# Interface mutations in a minibinder against a YfiR family protein

The target was a YfiR family protein from Burkholderiales.

Target sequence: MRPMQLVSRLTAGAGLCALLLWPCVARTADEAQLKAAIVYNILLFVEWPPGLLASQGDKLVLCVSAGSAVNSAFRALDGRELRGARVEIHRLTGEGAAPVCQAVFVEAADAGRLAAAVRSQQAAGALLLSDDPASSADTTAIVLHRVGTRIAFDVNLRPVRQAGVSLSSKLLRLARTVSG

Starting binder sequence: SEEKERLRERIFRKAREYAGDDPELKRLIAAYEEEWEERKDSLSVDELANLMEFQLGAIRNTAEEKRQ

Every structure and binding outcome described here was computed, and none came from an experiment.

## 1. Asn50Asp and Gln55Phe

The Asn50Asp/Gln55Phe mutant was expected to be a weaker binder than the starting design, which served as the baseline. In binder helix 3, Asn50 had rested against target Arg150 and hydrogen-bonded to the backbone of target Ile151, while Gln55 had bonded to target Asn41. Neither new side chain can donate a hydrogen bond, a possible cost, although the mutant could not be placed reliably on the target.

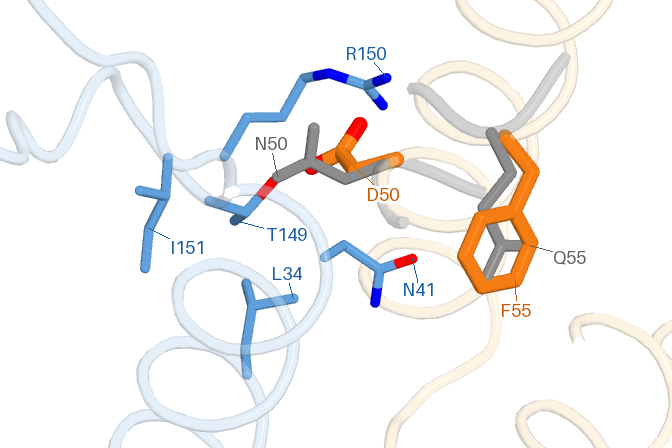
Asn50Asp and Gln55Phe laid onto the baseline pose, with old side chains gray, new ones orange, and target residues including Asn41, Arg150 and Ile151 blue. Only one of the repeated predictions is pictured each time, with dashes for its possible hydrogen bonds; the discussion ignores those that don't recur across predictions.

## 2. Glu35Leu and Gly57Tyr

Glu35Leu with Gly57Tyr was predicted to weaken binding. Leucine could not reproduce the hydrogen bond from Glu35, in binder helix 2, to target Asn41, and tyrosine added bulk where Gly57 had only grazed target Leu174. The mutant's position was uncertain, so both explanations remained tentative.

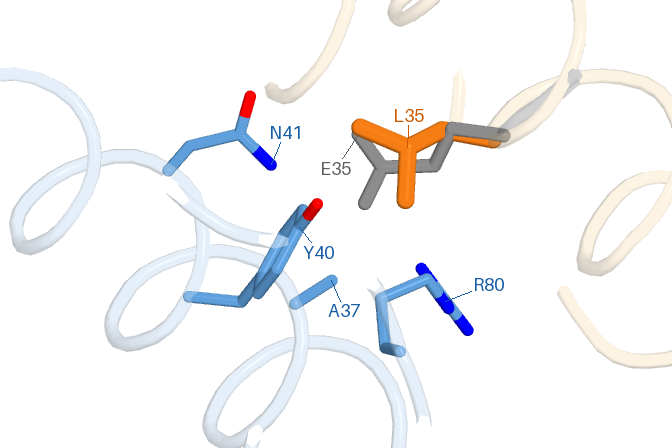
Glu35Leu overlaid on the baseline pose, near target Tyr40 and Asn41.

## 3. Leu43His and Phe54Met

Weaker binding was expected from Leu43His with Phe54Met. The binder's loop residue Leu43 had lain against target Gln33 and Leu34, and its Phe54 had nestled among target Asn41, Ile42, Phe153, Leu171 and Leu174. No dependable complex emerged, but both mutations plausibly eroded nonpolar packing.

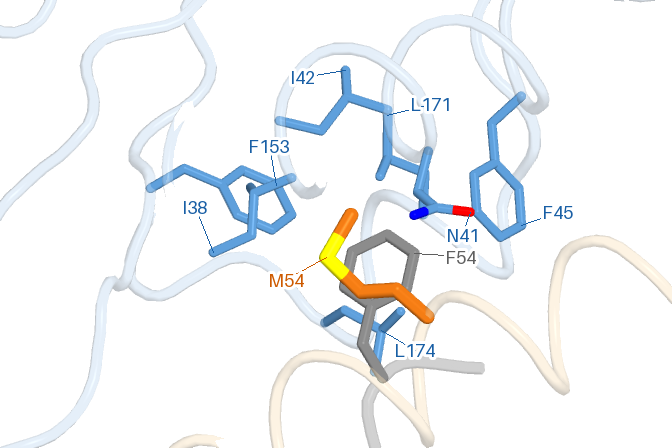
Phe54Met among target Ile42, Phe153, Leu171 and Leu174.

## 4. Glu53Gln and Gln55Thr

Combining Glu53Gln and Gln55Thr gave a weaker predicted binder. The first removed the charge behind a salt bridge to target Arg150, and the second shortened a side chain that had reached target Asn41. What either replacement contacted was unresolved.

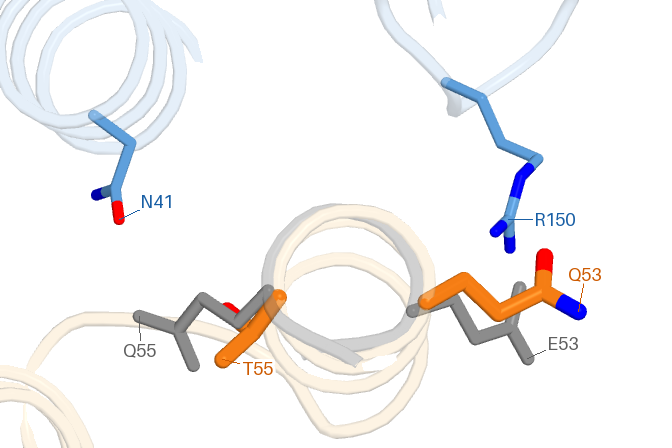
Glu53Gln and Gln55Thr superimposed on the baseline pose, with target Asn41 and Arg150.

## 5. Asn50Glu and Phe54Leu

The mutant carrying Asn50Glu and Phe54Leu was expected to bind more weakly. It gave up both the amide that had bonded to the backbone of target Ile151 and the ring that had occupied the hydrophobic patch around target Phe153. Either loss could have mattered, and the modelled arrangement was too uncertain to interpret.

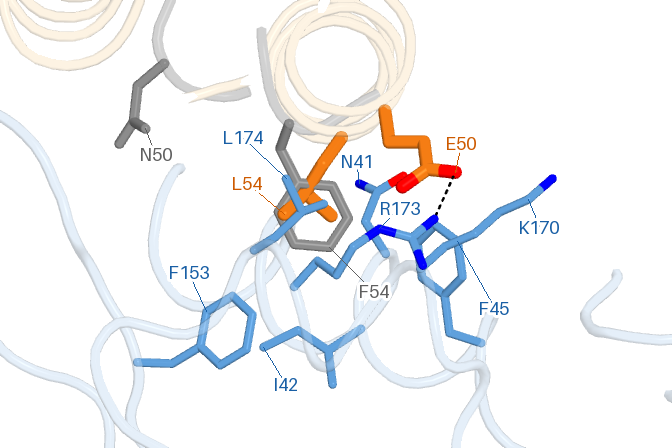
Phe54Leu and Asn50Glu, with target Ile42, Phe45, Phe153 and Leu174.

## 6. Arg39Glu and Phe54Leu

Pairing Arg39Glu with Phe54Leu also lowered predicted binding. Binder Arg39 had touched target Ala37 while lying near the like-charged target Arg80, so charge reversal might have helped. Any benefit may have been outweighed by losing the aromatic ring, though no trustworthy structure was available to show this.

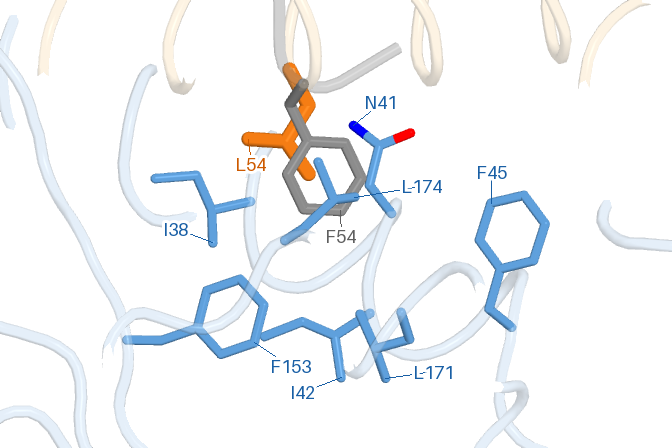
Phe54Leu beside target Ile38, Ile42, Phe153 and Leu171.

## 7. Glu35Asp and Glu65Gln

Glu35Asp and Glu65Gln together were expected to make a weaker binder. Glu65, late in binder helix 3, had hydrogen-bonded to target Ser169 and formed salt bridges with target Lys170 and Arg173. Neutral glutamine could not keep those bridges, and aspartate at binder position 35 may have fallen short of target Asn41. The new contacts could not be established.

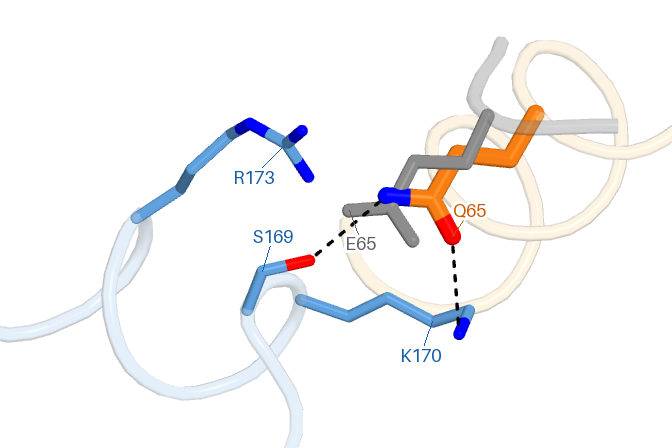
Glu65Gln with target Ser169, Lys170 and Arg173.

## 8. Asp46Thr and Ala49Gln

The prediction for Asp46Thr with Ala49Gln was weaker binding. Both original residues, in binder helix 3, had merely brushed target Arg150, with Asp46 also skimming target Thr149. These marginal contacts did not explain the result, and the mutant's placement was unreliable.

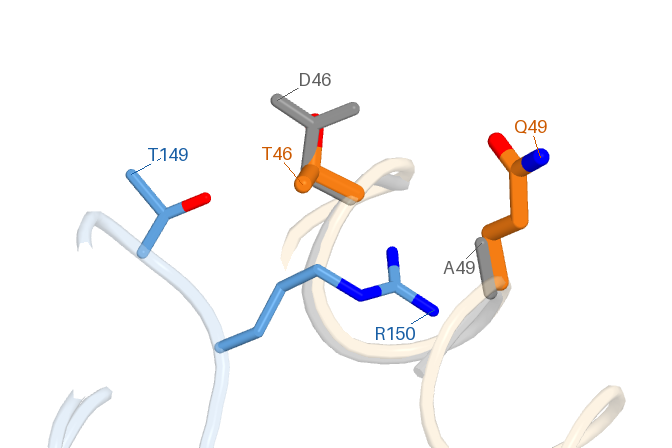
Asp46Thr and Ala49Gln laid onto the baseline pose, beside target Thr149 and Arg150.

## 9. Glu35Ile and Leu51Trp

With Glu35Ile and Leu51Trp, the design was expected to be a weaker binder. Isoleucine offered no side-chain hydrogen bond to target Asn41, and tryptophan may have been too large where binder Leu51 had fitted against target Ala37. Both were inferences from the baseline, since the mutant had no well-defined binding mode.

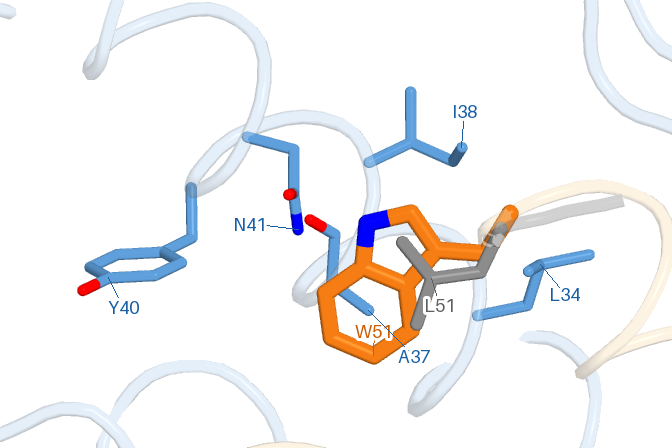
Leu51Trp overlaid on the baseline pose, near target Leu34, Ala37 and Ile38.

## 10. Phe54Ser and Gly57Ile

Predicted binding weakened with Phe54Ser and Gly57Ile. Small, polar serine probably left the target's hydrophobic patch uncovered, and isoleucine one helical turn away, where glycine had lightly met target Leu174, apparently did not compensate. The geometry of this complex remained doubtful.

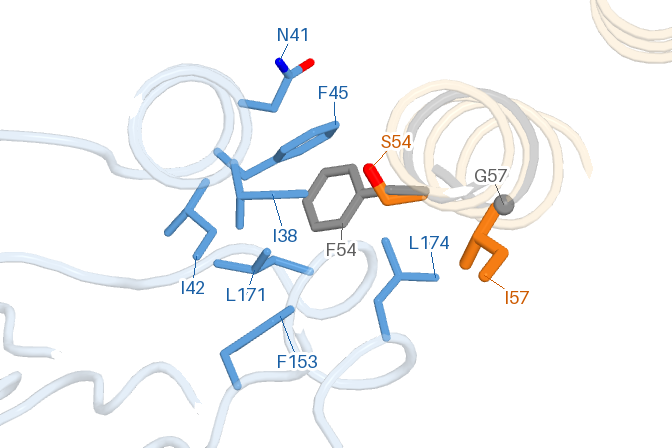
Phe54Ser and Gly57Ile superimposed on the baseline pose, with target Ile42, Phe153 and Leu174.

## 11. Glu35Gln and Glu53Asp

The Glu35Gln/Glu53Asp mutant was expected to be a far stronger binder and became the baseline. Binder Gln35 kept the hydrogen bond to target Asn41 and added packing against target Tyr40, while binder Asp53 preserved the salt bridge to target Arg150. Binder Asn61 now bonded to target Arg173 through its side chain instead of its backbone.

Glutamine may have suited position 35 because it shed the charge while retaining both reach and polarity, unlike leucine, isoleucine or aspartate. Its contribution could not, however, be separated from that of Asp53.

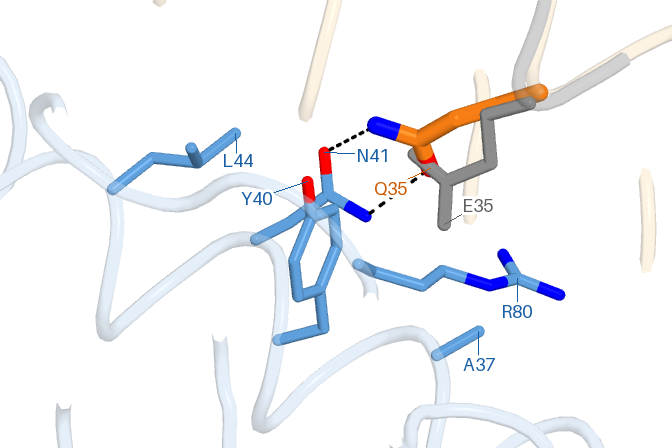
Glu35Gln with target Ala37, Tyr40 and Asn41.

## 12. Glu47Gln and Asn61Asp

Adding Glu47Gln and Asn61Asp to the new baseline produced a much weaker predicted binder. Binder Gln47 still lay against target Asp30 and Leu34. Binder Asp61 gained a salt bridge to target Arg173 but lost the hydrogen bond to the backbone of target Lys170, and binder Glu64 lost its own bridge to Arg173. Aspartate thus seemed to sacrifice a hydrogen-bond donor while competing with a neighbour.

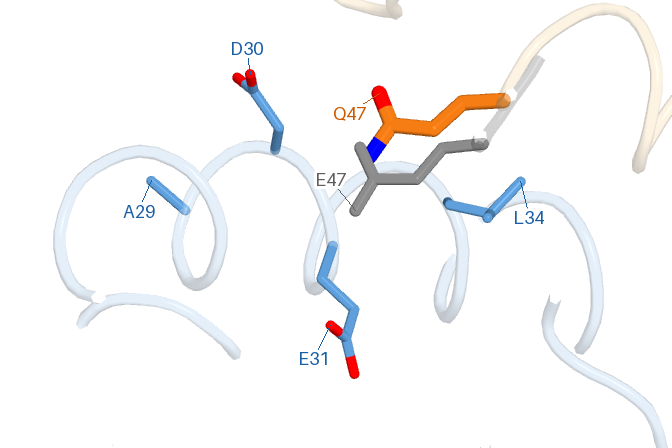
Glu47Gln near target Asp30, Glu31 and Leu34.

## 13. Phe54Leu and Glu65Arg

Far weaker binding was expected of Phe54Leu with Glu65Arg. Binder Leu54 met target Ile38 and Asn41 but no longer reached the patch around Phe153. Binder Arg65, presumably repelled by target Lys170 and Arg173, lay beside another positive target residue, Arg83. Binder Asn61 and Glu64 found new partners in target Ser168 and Lys170, respectively, while binder Gln35 and Gln55 lost their bonds to target Asn41, suggesting a shifted interface.

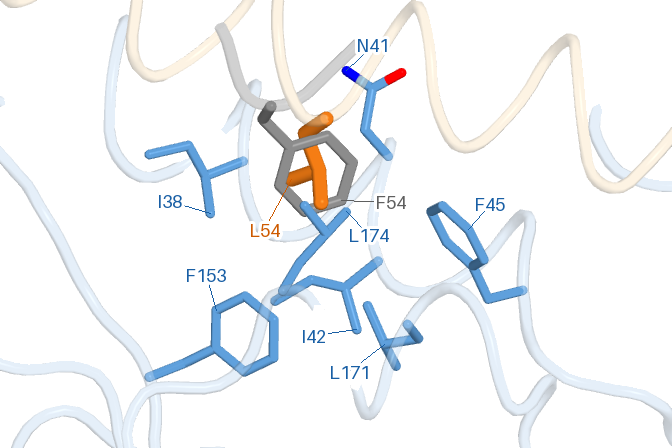
Phe54Leu among target Ile38, Asn41, Ile42 and Phe153.

## 14. Ala49Trp and Ala58Gly

Ala49Trp with Ala58Gly was predicted to weaken binding greatly. Binder Trp49, like the alanine before it, scarcely reached target Arg150, whereas binder Gly58 lacked the methyl group that had pressed against target Phe45. Glycine may also have destabilised helix 3. Elsewhere, binder Ser42 gained contact with target Gln33, but binder Arg39 and Gln55 lost their respective interactions with target Ala37 and Asn41.

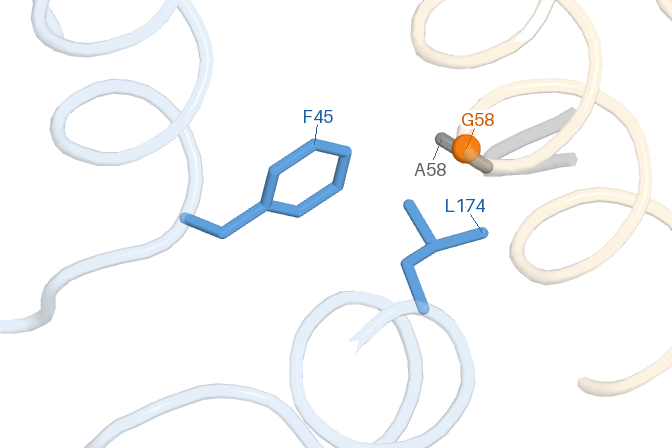
Ala58Gly beside target Phe45 and Leu174.

## 15. Leu43Gly and Asn61Tyr

The Leu43Gly/Asn61Tyr mutant was expected to be a much weaker binder. Glycine withdrew the binder loop's packing against target Gln33 and Leu34. Binder Tyr61 leaned on target Lys170, Arg173 and Leu174 without asparagine's hydrogen bonds, and binder Glu65 lost its bridge to Arg173. The added aromatic surface apparently did not offset these losses.

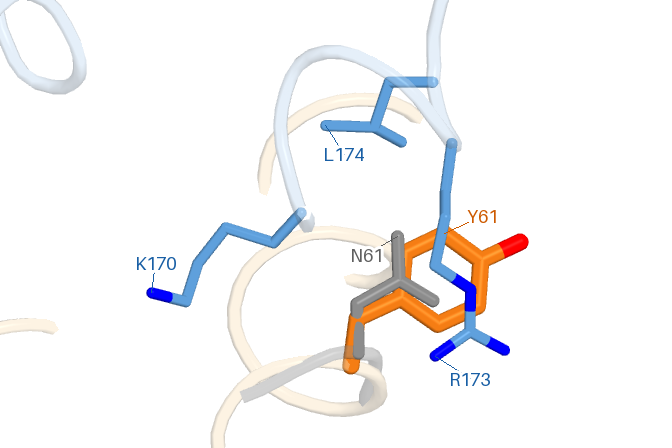
Asn61Tyr with target Lys170, Arg173 and Leu174.

## 16. Arg39Tyr and Glu47Gln

Arg39Tyr and Glu47Gln were expected to give a stronger binder, and both were retained. Binder Tyr39 maintained contact with target Ala37 without placing a positive charge near target Arg80. Binder Gln47 rested on target Leu34 but no longer on Asp30, and binder Ser42 gained a hydrogen bond to target Gln33. Relief of repulsion was a plausible cause, although neither mutation was examined alone.

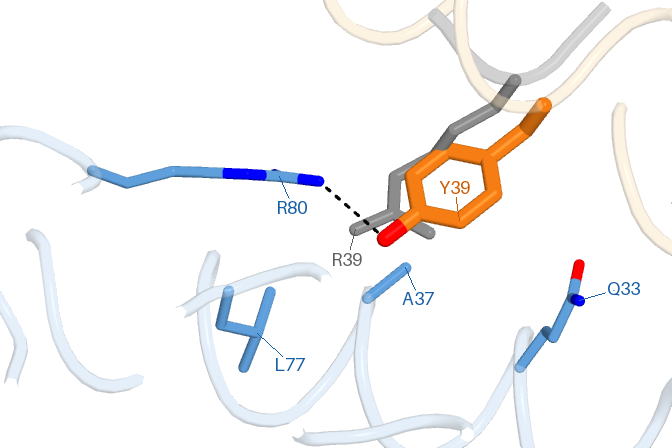
Arg39Tyr with target Gln33, Ala37, Leu77 and Arg80.

## The final design and the target's preferences

The best design carried Glu35Gln, Arg39Tyr, Glu47Gln and Glu53Asp, and was expected to be a far stronger binder than the starting design.

Final binder sequence: SEEKERLRERIFRKAREYAGDDPELKRLIAAYEEQWEEYKDSLSVDQLANLMDFQLGAIRNTAEEKRQ

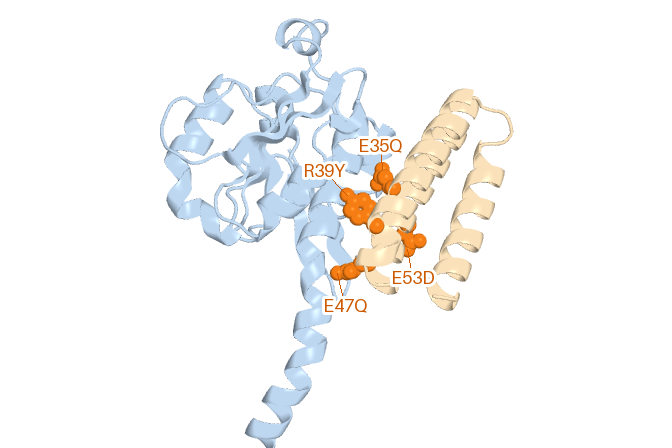
The whole final complex, with the target pale blue, the binder pale orange and side chains that differ from the start as orange spheres.

The predictions favored a nonpolar centre, with binder Phe54 against target Ile42, Phe153, Leu171 and Leu174, supported by binder Leu43, Leu51 and Ala58. Around it they favored neutral amides at binder positions 35, 50 and 61, hydrogen-bonding respectively to target Asn41 and the backbones of target Ile151 and Lys170. Acidic binder residues matched the target's basic ones: Glu38 with Arg80, Asp53 with Arg150, Glu64 with Arg173, and Glu65 with Lys170 and Arg173. Uncharged residues at binder positions 39 and 47 were preferred as a pair.

Because all mutations came in pairs, preferences at single positions remained inferences. Within that limit, the predictions argued against replacing the binder's Phe54 with a nonaromatic residue, putting glycine at packing positions, removing the amides at positions 50 and 61, or neutralising or reversing the charge at position 65.